Target, large ribosomal subunit protein uL23 from Planctomycetota: MHALYIVKKPLVTEKITYGMNEHNQYAFEVDPRASKTEIKKAVEELYNVKVVGVNTQLRKGKHRRLKYGVVTEPLQKRAIVRLAEGSTIELF

Starting antibody Fv: VH: QVQLQESGPGLVKPSETLSLTCTVSGFMSYLFQWHWVRQAPGKGLEWLGVINLDGRPRYNTPFTSRLTISVDTSKNQFSLKLSSVTAADTAVYYCARSISRYFDHWGQGTLVTVSS VL: EIVLTQSPDFQSVTPKEKVTITCRASQSSKAPVHWYQQKPDQSPKLLIKHTSKLASGIPSRFSGSGSGTDFTLTINSLEAEDAATYYCQQKHDGRWTFGQGTKLEIK

Backbone model:
């Protein structure tokens, strides 16, 4: 999968900015189908950095009532990416 | 594939405002940043400023008092306004897209001449 | 503020020869350098990203290297179509800076 299809948007909040400053961590909205390995390679390719860890989260989407229960459709997948020392991303 | 196209008047009178629009074909992703760069005849490239899709601009220091960059995501456009122009502002104006720390796509450029 | 100074300003070169263009940053940073080719009456085109990585569709005769303050663009066997002006560029601390350009001309 092409890196530009995997990584959708950098995410910046006060909590995320703290992680950037304290832990060399960056957050991105990513394609829900992307694996941690694909996300790692995409971020390394896009920003020319070394990624040492990836955590993913599914963010709540709309609740849909189905025949066998209620599910939350994912609207987005969030990846938290930690960089090796010496690697940084300048987002703006 | 993405394409960028500059549009606007090619002739502007001194002291007036130079106004250009860049139209982006394809999806304007939040991964990218959107720039204006100019090149005076026979001269090198000069970075003017950048905007992200959140509407936050950053300007090169000499232009901070005269330059406004804005974005309209509903039209897939971002714009340049440069006030109080002089002959020194005569240049080819490029819009460009960046990701990370480099420009990956450029418009074809449009010549703007500042003359009476 | 980082100033990028290229050398030479101009070079006349025979086809098939090796050409080296340098870009020197006024301050050392960890930022990479990127290279662009601009032919007459055309917009710039990305050649090299992240100091040494070829952009998509760029022939392998182009290469880049460097670190710190000193960076180079090399054209290993010059073709006639490589006559152009070449610019280095760096982003550091939110600022985008170009070198003054190097014009290559074919003998």
């Amino acid at each position: 999968m092409h890196a530009l299809y995997i990584v959708k948007k950098p995410l910046v909040t006060e909590k995320i900015t703290y992680g950037m400053n304290e832990h060399n961590q960056y957050a991105f909205e990513v394609d829900p189908r992307a694996s941690k390995t694909e996300i790692k390679k995409a971020v390394e390719e896009l920003y020319n950095v070394k990624v040492v860890g990836v955590n993913t989260q599914l963010r709540k989407g709309k609740h849909r009532r189905l025949k066998y229960g209620v599910v939350t459709e994912p609207l987005q997948k969030r990846a938290i990416v930690r960089l090796a020392e010496g690697s940084t991303i300048e987002l703006f | 594939q993405v394409q960028l196209q500059e549009s606007g008047p090619g002739l502007v009178k001194p002291s007036e405002t130079l106004s250009l629009t860049c139209t982006v074909s394809g999806f304007m992703s939040y991964l990218f940043q959107w720039h204006w760069v100019r090149q005076a005849p026979g001269k090198g490239l000069e970075w003017l400023g950048v905007i992200n899709l959140d509407g936050r601009p950053r300007y090169n220091t000499p232009f901070t008092s005269r330059l406004t960059i804005s974005v309209d995501t509903s039209k897939n456009q971002f714009s340049l306004k440069l006030s109080s122009v002089t002959a020194a502002d005569t240049a080819v104006y490029y819009c460009a897209r960046s990701i990370s720390r480099y420009f990956d796509h450029w418009g074809q450029g449009t010549l703007v001449t500042v003359s009476s | 503020e980082i100033v990028l100074t290229q050398s030479p300003d101009f070079q006349s070169v025979t086809p098939k020869e090796k050409v080296t263009i340098t870009c020197r940053a006024s301050q050392s940073s960890k930022a990479p350098v990127h290279w662009y080719q601009q032919k007459p009456d055309q917009s710039p085109k990305l050649l090299i990203k992240h100091t040494s990585k070829l952009a998509s569709g760029i022939p392998s005769r182009f290469s880049g290297s460097g670190s710190g303050t000193d960076f180079t663009l090399t054209i290993n066997s010059l073709e006639a179509e490589d006559a152009a002006t070449y610019y280095c560029q760096q982003k550091h601390d939110g600022r985008w800076t170009f070198g003054q350009g190097t014009k290559l001309e074919i003998k």

Binder residues carry H: (heavy chain) or L: (light chain) and are numbered sequentially along each chain; target residues have no prefix. All structures and binding outcomes here were computed, not measured.

The site comprised helix residues L4, L46 and Y47, strand residues K8 to P10, and loop residues V7, N48 and T88 to F92. Initially, CDR-H1 lay against L4 and V7 to K9, while H:Q33 and CDR-H2 surrounded F92. CDR-H3 met Y47, CDR-L2 met N48, and CDR-L3 met E90. Each mutant was made from, and compared with, the best design so far, called the parent.

The first mutant combined Y to I at position H:30 with R to H at H:101. Its predicted binding strength was far lower than the parent's. H:Y30 had rested against K9, while H:R101 had only grazed T88 and E90. The mutant could not be placed reliably on the target, so its contacts were unknown.

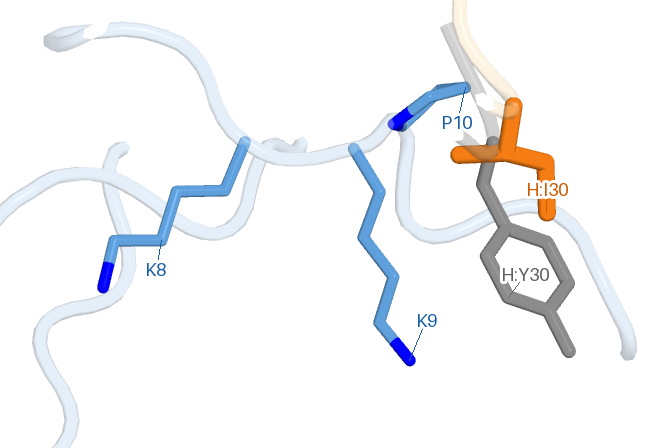
Y to I at H:30, with the old side chain gray, the new one orange, and target K8, K9 and P10 blue. Dashes in these pictures mark polar contacts in a single prediction; the text counts only contacts that most of the models share.

Y to E at position H:30 was paired with K to T at L:53. Binding-wise, this mutant was predicted to be severely impaired. H:E30 formed a salt bridge with K9, but L:T53 lost the lysine's hydrogen bond to N48, and H:V50 and H:R58 let go of F92. The new charge pair apparently could not offset those losses.

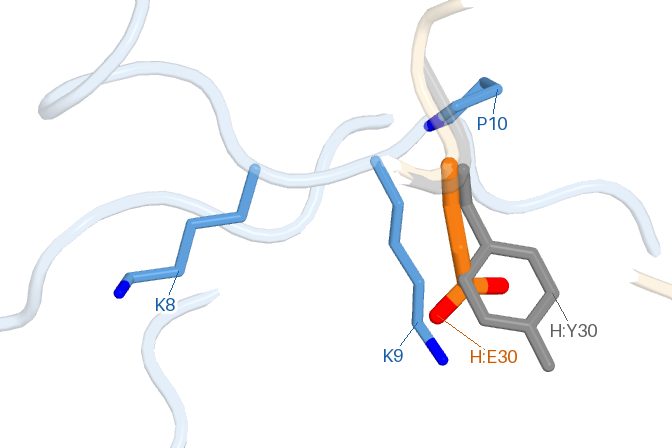
Y to E at H:30, beside target K8, K9 and P10.

Next came L to V at position H:31, R to K at H:58 and D to K at L:93. Together they appeared to boost predicted binding, and this mutant became the parent. The smaller H:V31 kept V7 but released K8 and K9, H:K58 held F92 as arginine had, and L:K93 gained a backbone hydrogen bond to E90. Salt bridges also formed from H:D54 to K9 and from H:R101 to E90. Valine may have freed K9, and removing a negative charge near E90 may have helped, but neither swap was tested alone.

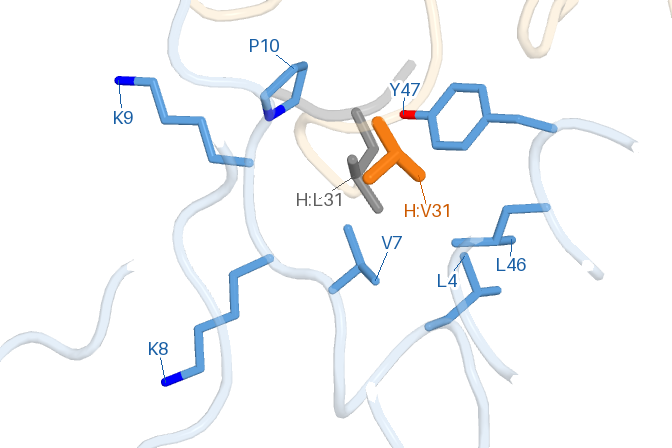
L to V at H:31, near target V7, K8 and K9.

S to I at position H:29, I to L at H:99 and R to L at H:101 followed. In this binder, they sharply reduced modelled binding. H:S29 had made little contact, but H:I99 had leaned on L46, and H:R101 had bonded to T88 and E90. A leucine side chain cannot make those polar bonds, a plausible cost, although no dependable structure emerged.

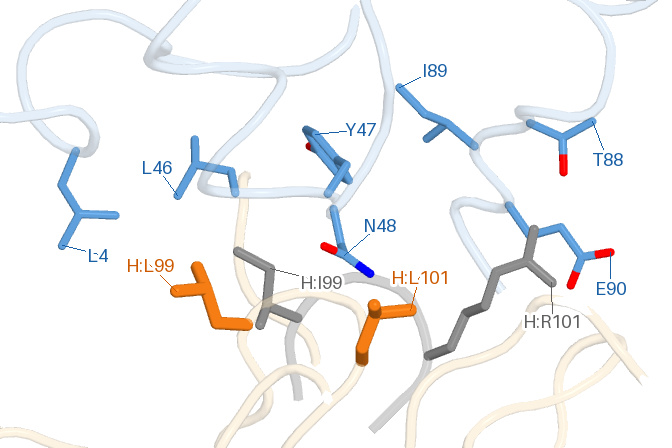
R to L at H:101 and I to L at H:99, with target L46, T88 and E90.

Following V to L at position H:31 and K to S at L:91, the complex was predicted to be less stable. Leucine again reached K8 and K9, and the salt bridge from H:D54 to K9 disappeared. The short L:S91 gave up lysine's packing against E90 and its hydrogen bond to that backbone, while H:R101 gained packing on E90 but lost its bond to T88.

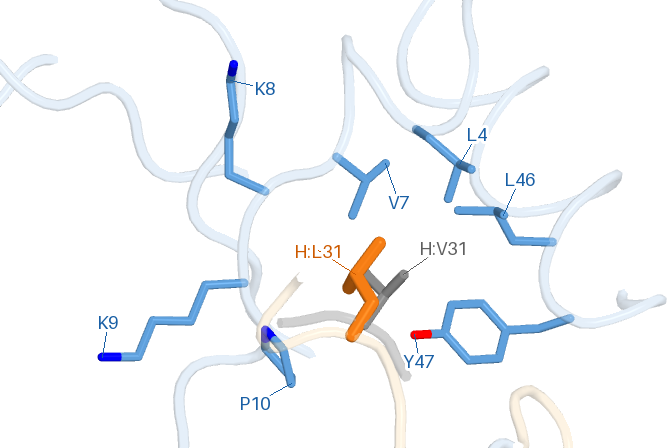
V to L at H:31, with target V7, K8 and K9.

With K to V at position H:58 and K to N at L:53, expected affinity was diminished versus the parent. H:K58 had touched F92 and hydrogen-bonded to its backbone, whereas valine made no lasting contact, and H:V50 also lost F92. L:N53 only brushed N48, where lysine had made a hydrogen bond. Both replacements may have been too short.

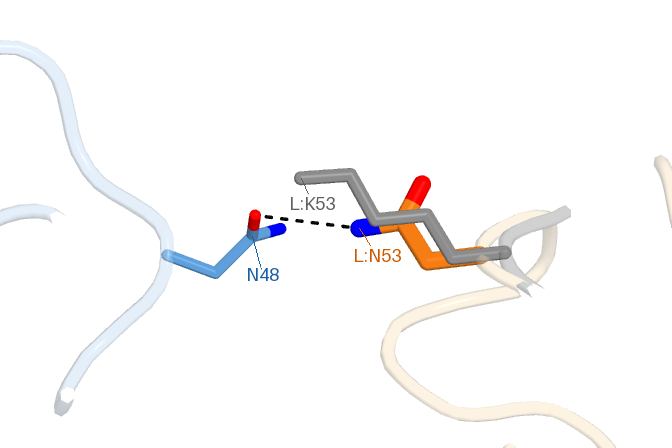
K to N at L:53, beside target N48.

Another mutant carried R to Y at position H:56, K to W at H:58 and I to F at H:99. Its computed binding strength seemed far below the parent's. H:R56 had skimmed V12 and F92, H:K58 had held F92, and H:I99 had met L46. Three new aromatic side chains may have crowded the interface, but there was no trustworthy pose to confirm this.

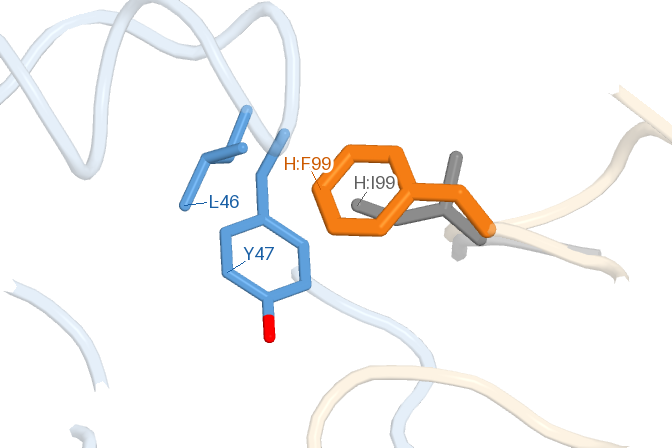
I to F at H:99, beside target L46 and Y47.

F to W at position H:32 came with H to K at L:92. Predicted binding was badly impaired. Tryptophan sat against L4 as phenylalanine had, L:92 stayed at the fringe of E90, and H:R101 added packing against E90. The contacts did not explain the drop.

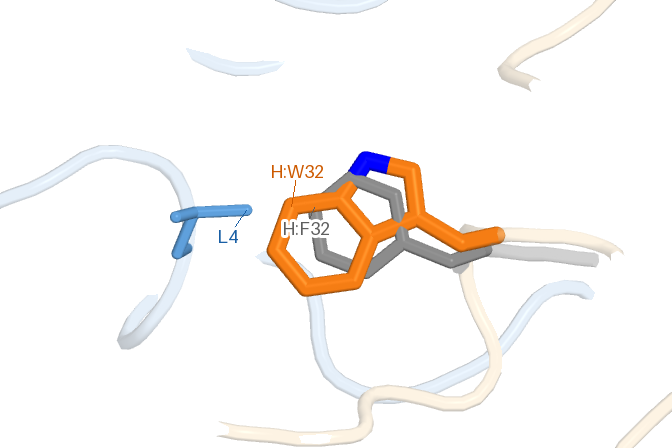
F to W at H:32, beside target L4.

F to Y at position H:32, R to K at H:101 and H to Y at L:92 were tried together. In the calculation, they appeared to compromise binding greatly. H:Y32 still met L4, and L:Y92 remained marginal to E90. H:K101 kept the positive charge but lost both the T88 hydrogen bond and the E90 salt bridge, suggesting that arginine's reach and branched tip mattered.

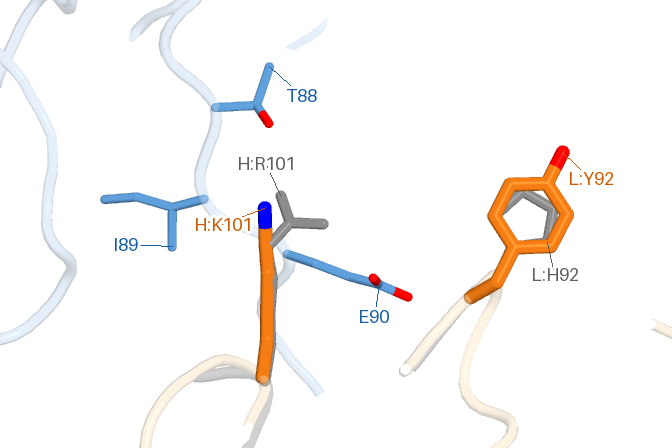
R to K at H:101 and H to Y at L:92, with target T88, I89 and E90.

I to V at position H:51 was combined with S to D at H:100. The pair boosted predicted binding and was carried forward in the new parent. H:51 went from grazing F92 to having no regular contact. Where serine had met only Y47, H:D100 also reached I89 and hydrogen-bonded to the E90 backbone. H:I99 gained Y47, and H:R101 gained a bond to the T88 backbone and packing against E90. This closer fit of CDR-H3 probably outweighed the loss of the H:R101 salt bridge and of hydrogen bonds from H:K58 and L:K93.

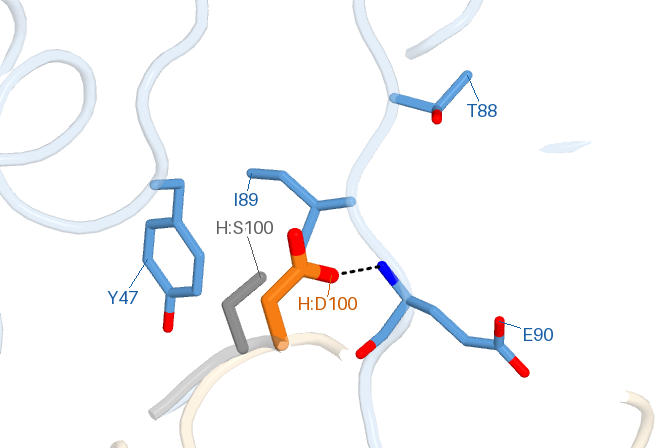
S to D at H:100, among target Y47, T88, I89 and E90.

After V to L at position H:31, R to T at H:56 and D to S at H:100, the modelled complex was much less stable. H:S100 lost I89 and the E90 backbone, and H:I99 left L46 and Y47. H:L31 spread onto K8 and K9, and the H:D54 salt bridge vanished again. New packing of H:T56 against F92, and hydrogen bonds from H:S29 to K8 and L:G94 to E90, evidently did not compensate.

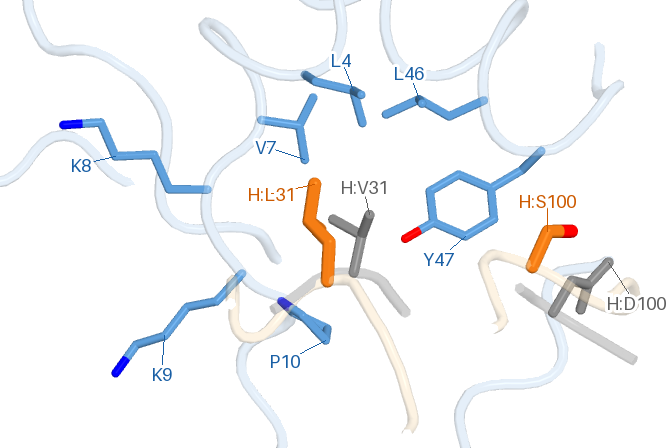
V to L at H:31 and D to S at H:100, with target V7, K9 and Y47.

V to L at position H:31, V to I at H:51 and K to R at H:58 restored three starting residues. Predicted affinity was greatly diminished versus the parent. H:L31 extended beyond V7 to K8, K9 and F28, H:I51 stayed off the target, and H:R58 lost lysine's contact with F92. Leucine's wider footprint again accompanied a poorer result.

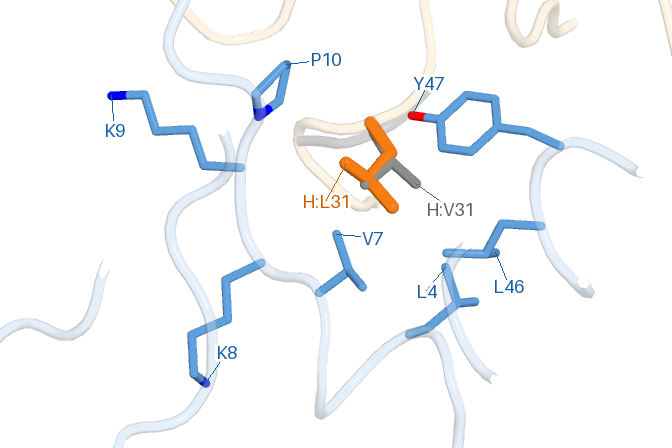
V to L at H:31, near target L4, V7, K8 and K9.

S to I at position H:29 was joined by K to S at L:91 and G to S at L:94. Modelled binding strength seemed lower than the parent's. H:29 remained peripheral. L:S91 traded packing against E90 for a hydrogen bond, and L:S94 and L:K93 gained backbone hydrogen bonds to it. These bonds, which compete with water, may have been worth less than the lysine they replaced.

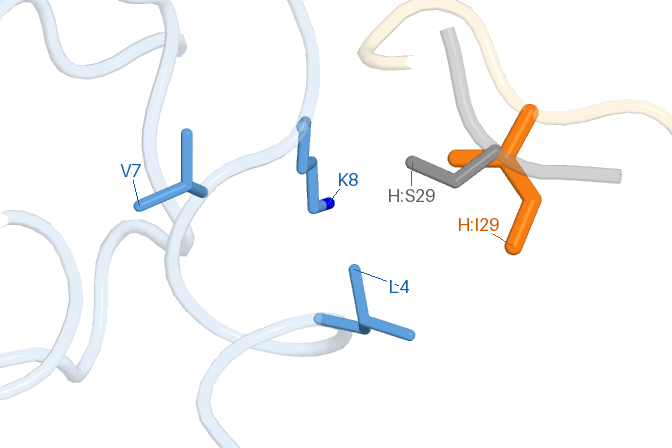
S to I at H:29, beside target L4, V7 and K8.

V to L at position H:31 was also tried with N to Y at H:52. Binding-wise, this mutant was expected to be impaired. Leucine added K8, K9 and F28, while H:D54 lost its salt bridge. H:Y52 hardly reached F92, which asparagine had packed against, and H:Q33 and H:V50 lost it too, although L:K91 bonded to its backbone. The bulky tyrosine may have displaced F92.

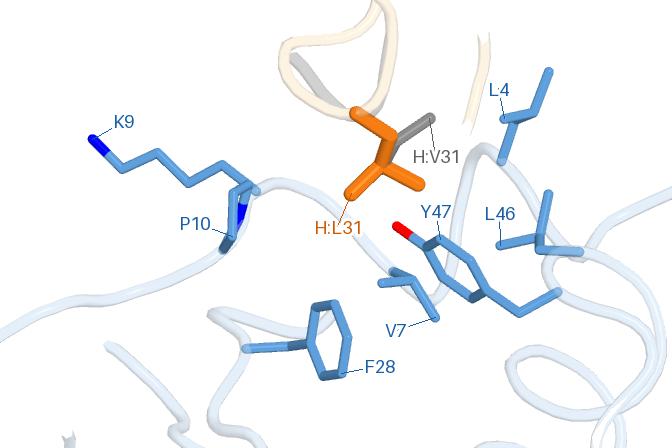
V to L at H:31, with target V7, K9 and F28.

Q to I at position H:33 and K to I at L:91 appeared to compromise computed binding. The isoleucines kept the existing packing, H:I33 against F92 and L:I91 against E90, so the contacts offered no explanation. Losing a positive charge beside E90 was one possible cause.

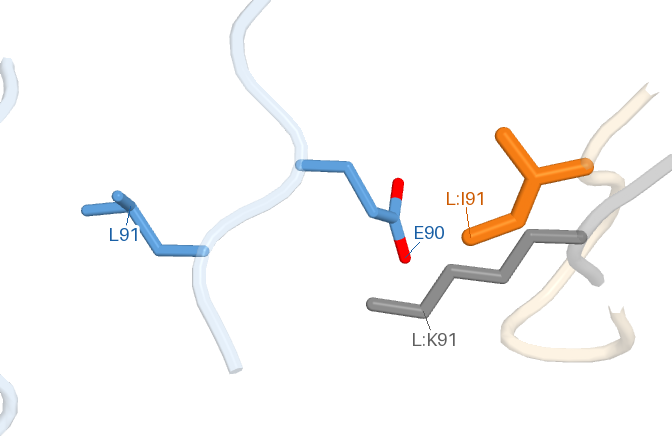
K to I at L:91, beside target E90 and L91.

The best design overall, predicted to bind better than the start, was: VH: QVQLQESGPGLVKPSETLSLTCTVSGFMSYVFQWHWVRQAPGKGLEWLGVVNLDGRPKYNTPFTSRLTISVDTSKNQFSLKLSSVTAADTAVYYCARSIDRYFDHWGQGTLVTVSS VL: EIVLTQSPDFQSVTPKEKVTITCRASQSSKAPVHWYQQKPDQSPKLLIKHTSKLASGIPSRFSGSGSGTDFTLTINSLEAEDAATYYCQQKHKGRWTFGQGTKLEIK

It kept L to V at H:31, I to V at H:51, R to K at H:58, S to D at H:100 and D to K at L:93, and its interface was modelled with confidence.

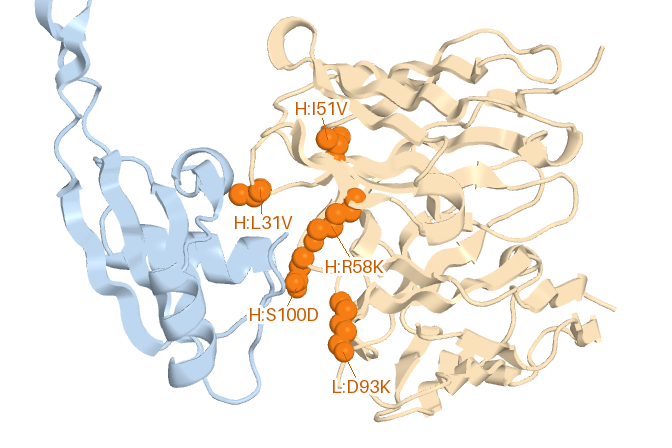
The final complex, with the target pale blue, the binder pale orange and side chains that differ from the start as orange spheres.

Because every mutant held several swaps, preferences at single positions remained inferences. The predictions favored a CDR-H3 with hydrophobic H:I99 on L46 and Y47, H:D100 reaching I89 and the E90 backbone, and H:R101 spanning T88 and E90. They favored compact H:V31 on V7, aromatic H:Y30 and H:F32 on K9 and L4, and acidic H:D54 paired with K9. F92 was best surrounded by H:Q33, H:V50, H:N52 and H:K58, while long lysines at L:53 and L:91 suited N48 and E90.

The predictions disfavored mutants with leucine at H:31, larger rings at H:32, new aromatics around F92, or replacements for H:Y30, H:R101, L:K53 or L:K91. Extra contacts alone were a poor guide to predicted affinity.